Interviewer: The site on our target, a DUF4878 domain-containing protein from Bacteroidota, puts an exposed strand edge beside helices bearing both hydrophobic and charged side chains. How can a small binder satisfy backbone hydrogen bonds, cover nonpolar surface and accommodate those charges all at once?

The target sequence is: MRKTIVLLSLILVTSITFGQNSTDELTSKFFKMYESNTDEAFDFIFGTNKWMGENKDGTEKVKFQLREYANLMGEYNGFEKLTDKSLGKSLKVSVYLVKYDRQPLRFIFKYYKSKDEWMLYNLKFDENIDDEFDEIMKYDYLNGN

The starting minibinder, 74 residues long, is: NSVEFDFRRRPDVSDAAFAAWRYLRREKGVDAKLALPPDDDRAIFLVEDPAGTRRYRITAWRDGDGAAYEIEEL

Folding the sequences together gives this model.
């Protein structure tokens, strides 16, 4: 029956989808969810790594700390990818600007691919954009720019 | 000033203080604000239920390469 063939195709498509998500796709999905519910966004991205997801005190602390920042910064106004860097085929670091009314946050995602799937192993966020500017300015000064 | 979560890192004093506060919320039904003290090897703070009838002192401290906490009902 046609219905049985479609079910097999859906299973195969689901398997391919699981094996083909890039870090850019994972991070974009995170920010799509973040717009509506930051707690669900963190649960999603931490769930890519069972050792992060099962640490409920750790995941709940991150959610709490983000909400404390958001209380001080106004509305969320979107995100921007600043840079990424790959180290071989299995490690990637991505840096994002996360925009709020009052000021941005910097988000840094570190991903590892042990087999066929990317998992998050480190997430950091802070207000330290000025420190990056300071380092860039020091580099330019020391190099005669 | 950074929030960082890495599954390979051992808990620090801030993590222990948060775990103690979360235990009180989950296991004792205490719904109080959490304000973590400044960066130190030790943190001490008071947690009260909204009625003010139950009060707890949370102490968190560095314990080897990790951290520990203690909850004392006052």
């Amino acid at each position: 029956m046609r219905k049985t063939i479609v079910l097999l195709s859906l299973i195969l498509v689901t398997s391919i989808t699981f094996g083909q998500n890039s870090t850019d796709e994972l991070t974009s999905k995170f920010f799509k969810m973040y717009e509506s519910n930051t707690d669900e966004a963190f649960d999603f991205i931490f769930g890519t790594n069972k050792w992060m997801g099962e640490n409920k005190d750790g995941t709940e602390k991150v959610k709490f700390q983000l909400r404390e920042y958001a209380n001080l910064m106004g509305e969320y106004n979107g995100f921007e990818k600043l840079t990424d860097k790959s180290l071989g085929k299995s490690l990637k670091v991505s840096v994002y600007l996360v925009k709020y009314d009052r000021q941005p946050l910097r988000f840094i995602f570190k991903y590892y691919k042990s087999k066929d799937e990317w998992m998050l192993y480190n997430l950091k966020f802070d207000e330290n954009i000025d420190d990056e500017f300071d380092e860039i300015m020091k580099y330019d000064y020391l190099n005669g720019n | 000033n950074s929030v960082e979560f890495d599954f390979r890192r051992r808990p620090d004093v801030s993590d222990a203080a948060f775990a103690a506060w979360r235990y009180l919320r989950r296991e004792k039904g205490v719904d109080a604000k959490l304000a973590l003290p400044p960066d130190d090897d030790r943190a001490i703070f008071l947690v009260e239920d909204p009625a003010g009838t139950r009060r707890y002192r949370i102490t968190a401290w560095r314990d080897g390469d990790g951290a520990a906490y203690e909850i004392e009902e006052l």

Designer: Every structure and outcome here is computed rather than measured, with each mutation's effect inferred from a predicted interface. At the start, the binder's first strand pairs with the target's, with Val3 and Phe5 making backbone hydrogen bonds to target Phe125 and Leu123. The binder's first helix lies against the target helix that carries Asp57, Glu60, Lys61 and Phe64.

Interviewer: The first round puts lysine in place of Arg10, in a binder loop. What happens?

Designer: Predicted affinity increases, and this becomes the working design. Both side chains are positive and neither keeps a consistent contact with the target, so the contacts don't explain the gain.

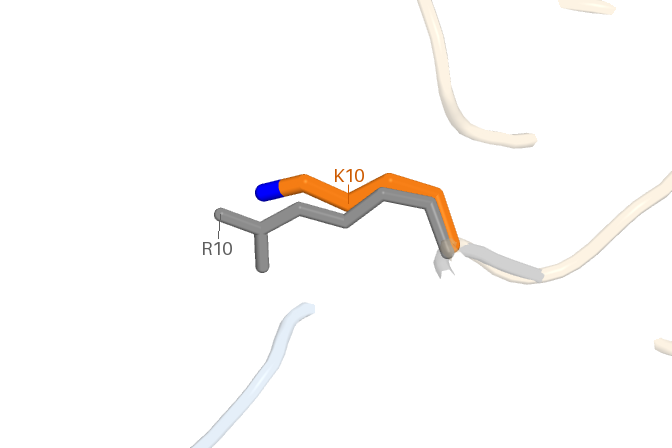
Lysine (orange) in place of binder Arg10 (gray), with no target residue, otherwise blue, near enough to be drawn. These views use one predicted model apiece and draw its polar contacts as dashes; the description keeps to bonds found in a majority of the models.

Interviewer: What about glutamine in place of Leu34, in another binder loop?

Designer: It decreases predicted affinity, so leucine stays. Leu34 only grazes target Phe64. Glutamine rests against that ring more fully, but binder Leu36 loses its contact with target Gln65. A polar amide on an aromatic surface may be poor compensation for that loss.

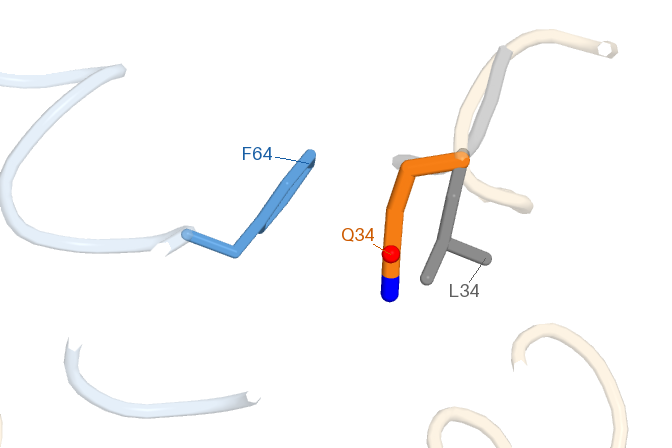
Glutamine in place of binder Leu34, beside target Phe64.

Interviewer: Next come leucine in place of Phe5 and glutamate in place of the binder's Tyr69, in its fourth strand.

Designer: Predicted affinity decreases sharply, and both are dropped. The variant has no reliable position on the target. In the working design, Phe5 nestles among target Phe46, Met52, Asn55, Gly58, Thr59 and Val62, a space leucine might underfill. Binder Tyr69 has no lasting target contact, but a charge there could disturb the fold, so either mutation may be responsible.

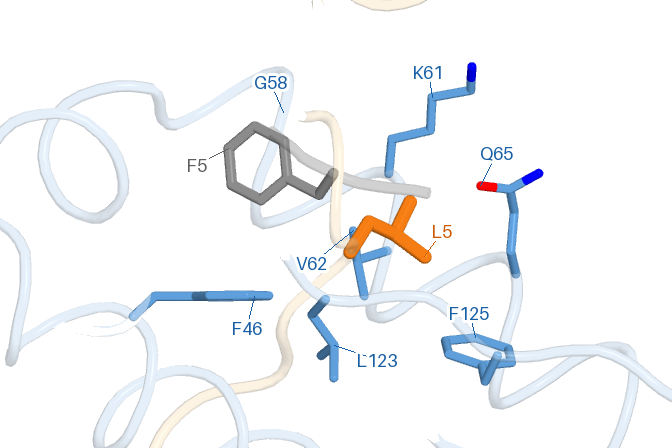
Leucine in place of binder Phe5, overlaid on the earlier pose near target Phe46, Gly58, Val62 and Leu123.

Interviewer: How does the binder fare with leucine in place of Val3 and aspartate in place of both Phe18 and Ala19?

Designer: There is a large decrease in predicted affinity, with no trustworthy complex, and none is kept. Phe18 ordinarily lies against target Glu60, Lys61 and Phe64, and Ala19 against target Asp57. The aspartates would remove an aromatic surface and bring negative charge toward acidic residues, though this round cannot separate their effects from the leucine's.

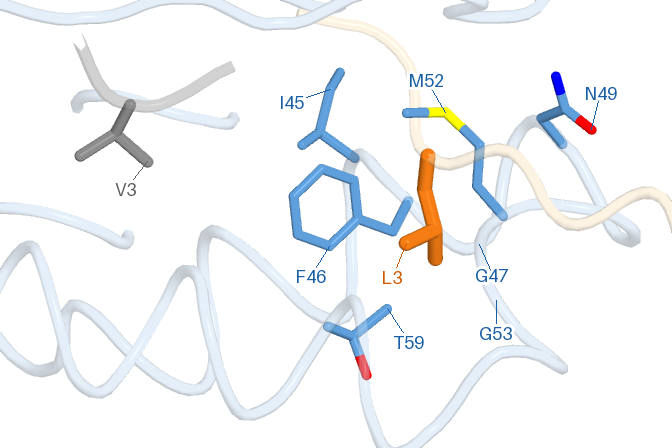
Leucine in place of binder Val3, overlaid on the earlier pose, with target residues including Phe46, Asn49, Met52 and Thr59.

Interviewer: And leucine in place of Val3 by itself?

Designer: Predicted affinity decreases, though less severely, and valine remains. Valine touches target Val62, Gln65 and Phe125. Leucine keeps the backbone bond but leaves Val62 and reaches target Leu66 and Tyr69. The binder shifts, gaining some contacts while losing the hydrogen bonds from its Asn1 to target Tyr69 and its Ser2 to target Asp126. The shorter valine, a natural strand former, seems to seat this end better.

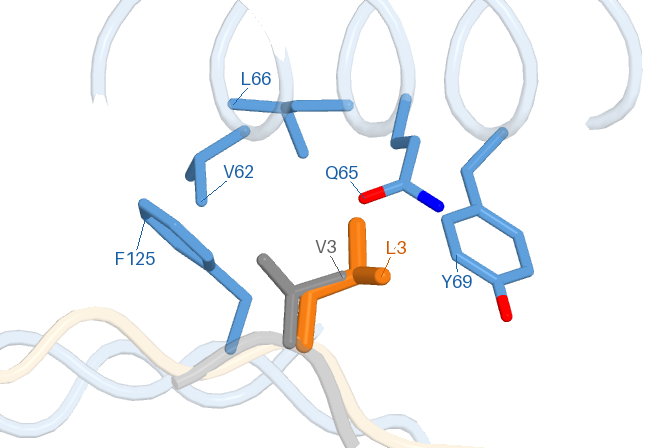
Leucine in place of binder Val3, among target Val62, Gln65, Leu66, Tyr69 and Phe125.

Interviewer: This round gives the binder arginine in place of Ser2, glutamate in place of Asp40 and threonine in place of Ile44.

Designer: Together they increase predicted affinity, and all three enter the working design. Arg2 turns serine's hydrogen bond with target Asp126 into a salt bridge, although it also approaches the positive target residues Arg106 and Lys124. Position 40, in a loop, and position 44, in the second strand, make no persistent target contact. Elsewhere, binder Leu34 settles onto target Phe64 as binder Trp21 leaves it. No single mutation can take the credit.

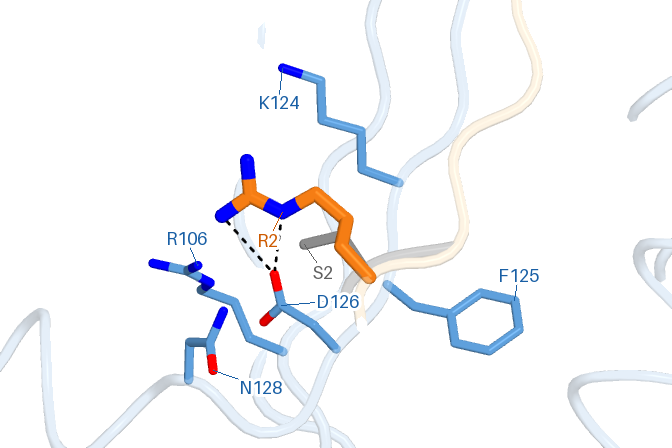
Arginine in place of binder Ser2, near target Arg106, Lys124 and Asp126.

Interviewer: What follows from methionine in place of Glu4, glycine in place of Asp15 and serine in place of Ala19?

Designer: A steep decrease in predicted affinity, so all are discarded. The binder can no longer be placed with confidence. Its Glu4 normally hydrogen bonds to target Asn122, and its Asp15 pairs with target Lys61. The replacements give up those polar groups, and glycine and serine may also loosen the helix. Their individual shares are unknown.

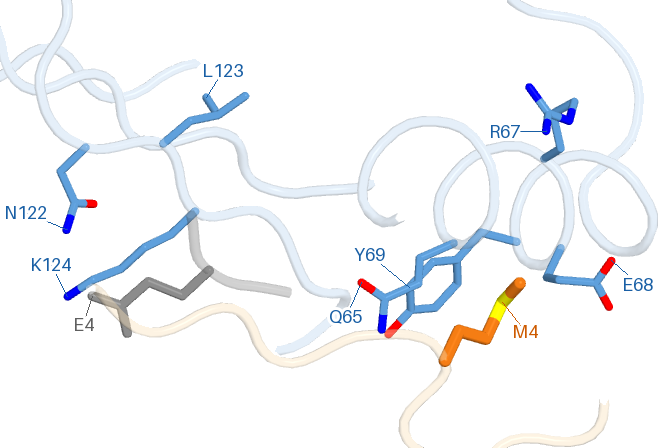
Methionine in place of binder Glu4, overlaid on the earlier pose, with target residues including Asn122, Leu123 and Lys124.

Interviewer: Take lysine in place of Leu36, in a binder loop.

Designer: That alone greatly decreases predicted affinity and leaves the binding arrangement uncertain. Leu36, which stays, rests on target Phe64 and Gln65. Lysine would put a charge against that aromatic surface, not far from target Lys61, which suggests that this spot prefers a nonpolar side chain.

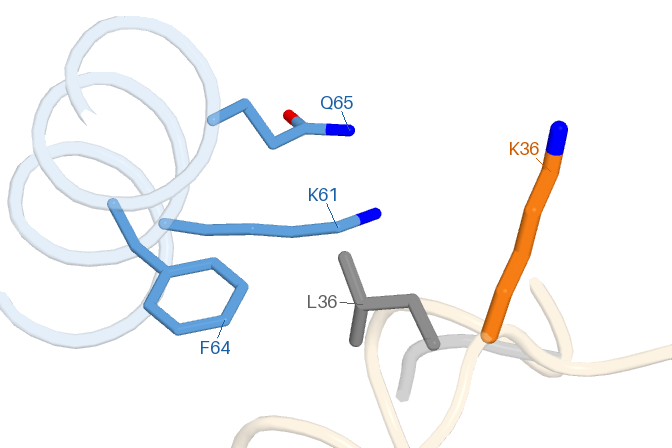
Lysine in place of binder Leu36, overlaid on the earlier pose beside target Lys61, Phe64 and Gln65.

Interviewer: What of arginine in place of Ala19, with tryptophan in place of Leu34?

Designer: Predicted affinity decreases markedly, and neither is retained. Arg19 gains a salt bridge to target Asp57, and Trp34 still touches target Phe64. However, binder Leu36 comes away from target Phe64 and Gln65, and binder Arg9 sits near the like charge of target Lys61. The added bulk may displace more useful contacts than it creates.

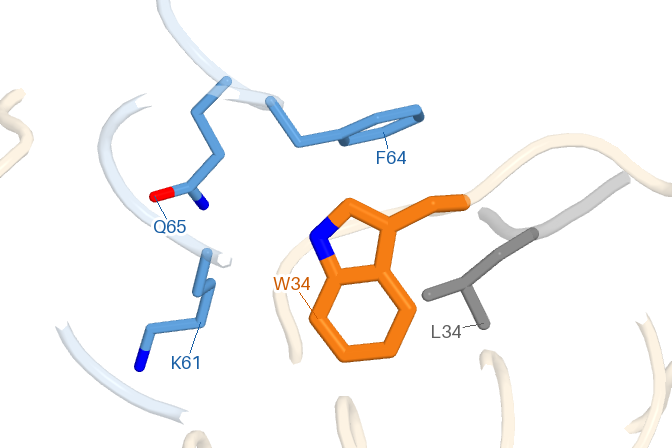
Tryptophan in place of binder Leu34, with target Lys61, Phe64 and Gln65.

Interviewer: Now the binder gets serine back in place of Arg2, along with leucine in place of Phe45.

Designer: Here predicted affinity increases, and both carry forward. Ser2 again hydrogen bonds to target Asp126, giving up the salt bridge but also the crowding of positive charges. Binder Glu4 regains its packing against target Asn122. Position 45, in the second strand, has no regular target contact, so it may act through the fold. Since position 2 changes only alongside other mutations, its preference is unresolved.

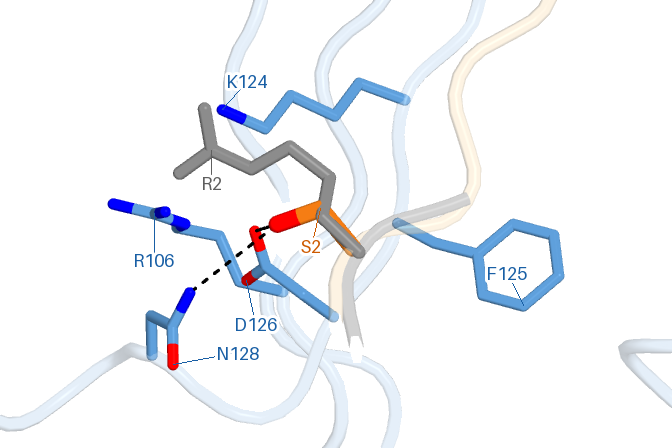
Serine in place of binder Arg2, near target Arg106, Lys124 and Asp126.

Interviewer: What does tyrosine in place of Asp6 do, in the binder's first strand?

Designer: It decreases predicted affinity substantially, so aspartate stays. Tyrosine still touches target Asn122 but loses the hydrogen bond to it. Next door, binder Phe7 separates from target Met52 and Tyr121, and binder Arg8 also leaves Tyr121. The small polar residue appears to help hold the following loop against the target.

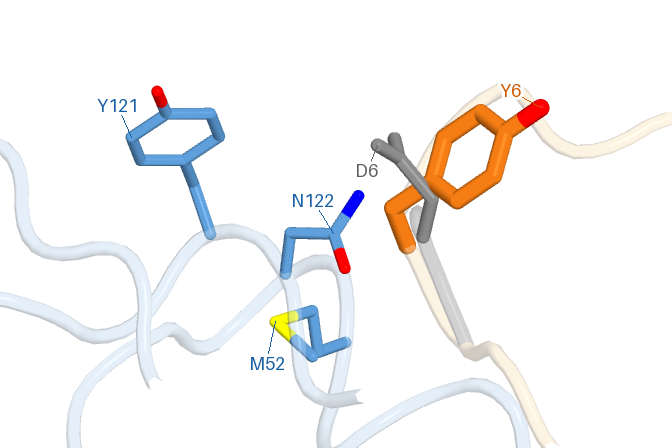
Tyrosine in place of binder Asp6, with target Met52, Tyr121 and Asn122.

Interviewer: Suppose the binder has tryptophan in place of Phe5, methionine in place of Asp6 and aspartate in place of Phe18.

Designer: Predicted affinity decreases heavily, no dependable complex emerges, and the working design stands. Tryptophan may crowd the space around Phe5, methionine cannot reproduce aspartate's hydrogen bond to target Asn122, and Asp18 removes the ring lying against target Phe64. Any of these could contribute.

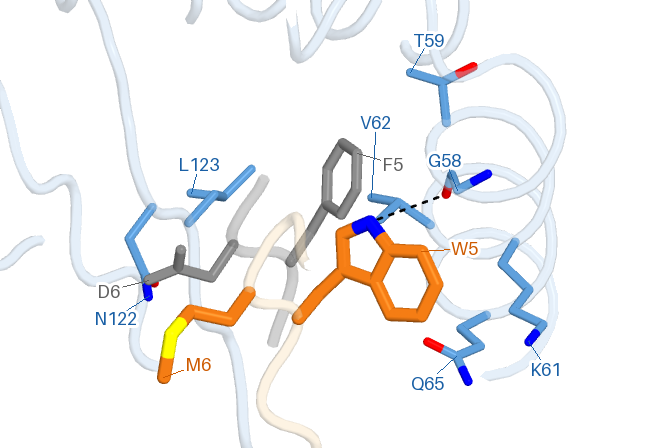
Tryptophan in place of binder Phe5 and methionine in place of Asp6, near target Gly58, Val62, Asn122 and Leu123.

Interviewer: And tryptophan in place of Phe7, with isoleucine in place of both Ser14 and Arg22?

Designer: The decrease in predicted affinity is again large, with the binder's placement unresolved, and none is adopted. Phe7 fits against target Trp51, Met52 and Tyr121, where a larger ring might not. On the helix, isoleucine can supply neither Ser14's hydrogen bond to target Lys61 nor Arg22's salt bridge to target Asp57. These possible causes remain entangled.

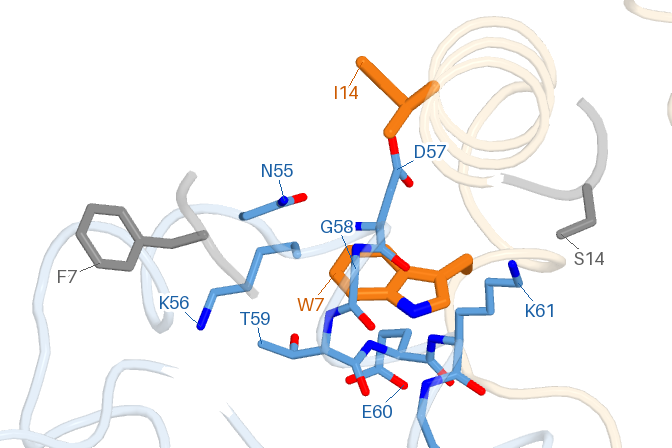
Tryptophan in place of binder Phe7 and isoleucine in place of Ser14, overlaid on the earlier pose with target Asn55 through Val62.

Interviewer: How about arginine in place of Ser14 alone?

Designer: Predicted affinity decreases, and serine is kept. Its hydrogen bond to target Lys61 gives way to glancing contact with Lys61 and Gln65, and binder Leu36 also loses touch with that lysine. A long positive side chain is probably a poorer partner for it than a small hydroxyl.

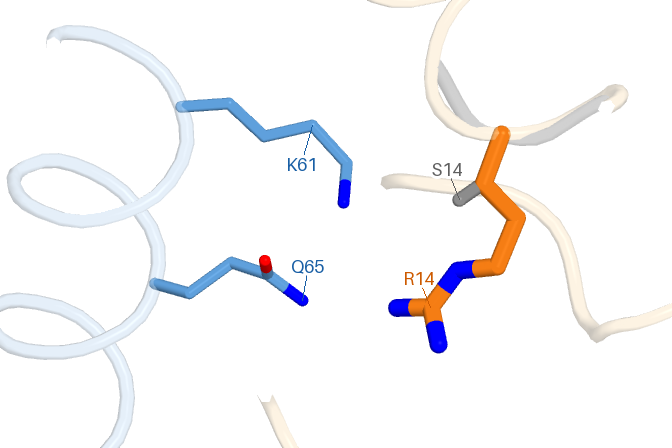
Arginine in place of binder Ser14, beside target Lys61 and Gln65.

Interviewer: Further along that helix, what happens with lysine in place of Arg22?

Designer: Predicted affinity decreases strongly, so arginine remains. Arg22 lies along target Lys56 and Glu60 while pairing with Asp57. Lysine forms salt bridges to both acids, and others appear elsewhere, but that packing goes. Binder Ala19 also leaves target Asp57, and binder Leu36 leaves target Lys61. Arginine's broad, flat end may provide a fit that extra charge pairs cannot replace.

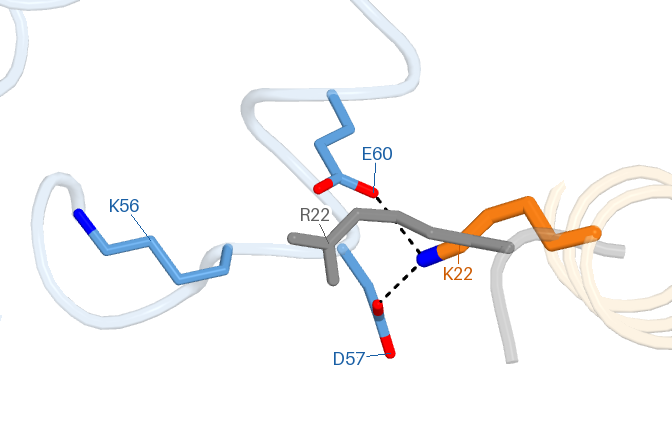
Lysine in place of binder Arg22, with target Lys56, Asp57 and Glu60.

Interviewer: And arginine in place of Phe18?

Designer: That brings a large decrease in predicted affinity, with no credible bound arrangement, so phenylalanine stays. Its ring spans target Glu60, Lys61 and Phe64. Arginine could in principle pair with the glutamate, but would also meet the lysine. Alongside the rounds containing aspartate here, this suggests a need for nonpolar surface over either charge.

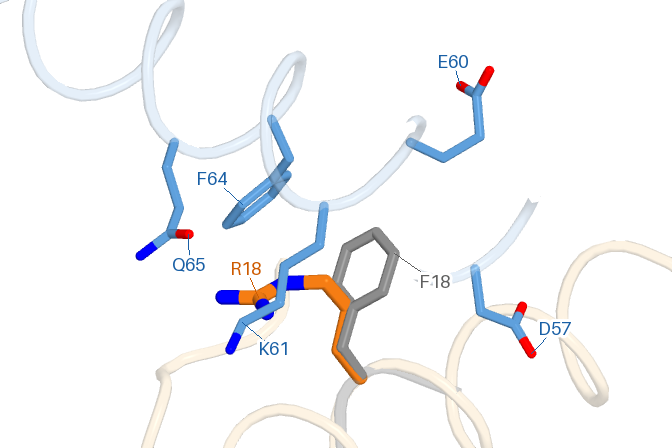
Arginine in place of binder Phe18, overlaid on the earlier pose near target Glu60, Lys61 and Phe64.

Interviewer: Which design comes out best overall?

Designer: The working design from the tenth round: NSVEFDFRRKPDVSDAAFAAWRYLRREKGVDAKLALPPDEDRATLLVEDPAGTRRYRITAWRDGDGAAYEIEEL

It carries lysine in place of Arg10, glutamate in place of Asp40, threonine in place of Ile44 and leucine in place of Phe45. Predicted affinity increases greatly over the start, and the interface is modelled with confidence. None of these residues consistently touches the target, so their benefit is presumably indirect, perhaps through the loop bearing Leu34 and Leu36, which now joins the interface.

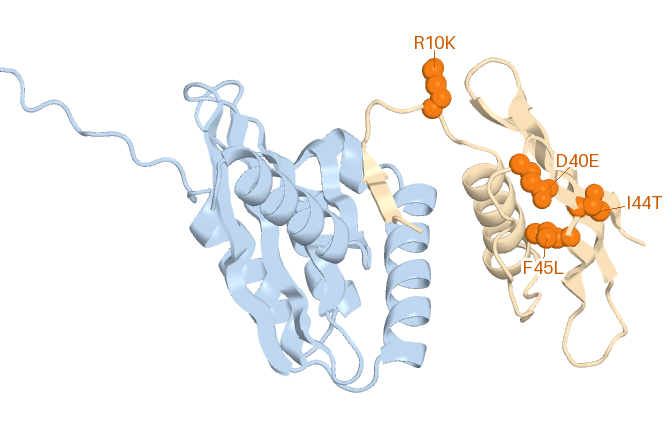
The final complex, with the target pale blue, the binder pale orange and side chains that differ from the start as orange spheres.

Interviewer: So what does this target want from a binder?

Designer: The predictions favor a strand paired with target Leu123 and Phe125, with compact valine at binder position 3 and a small hydrogen-bonding residue, Asp6, facing target Asn122. They also favor keeping Glu4 and the aromatic Phe5 and Phe7, though that evidence comes only from combined mutations. Around target Phe64, they favor hydrophobic side chains, namely binder Phe18, Leu34 and Leu36. Nearby, binder Ser14 and Asp15 partner target Lys61, while small Ala19 and the broad tip of Arg22 meet target Asp57. They argue against charge at binder positions 18 and 36, extra bulk at 3, 6 and 14, and trading close packing for more salt bridges.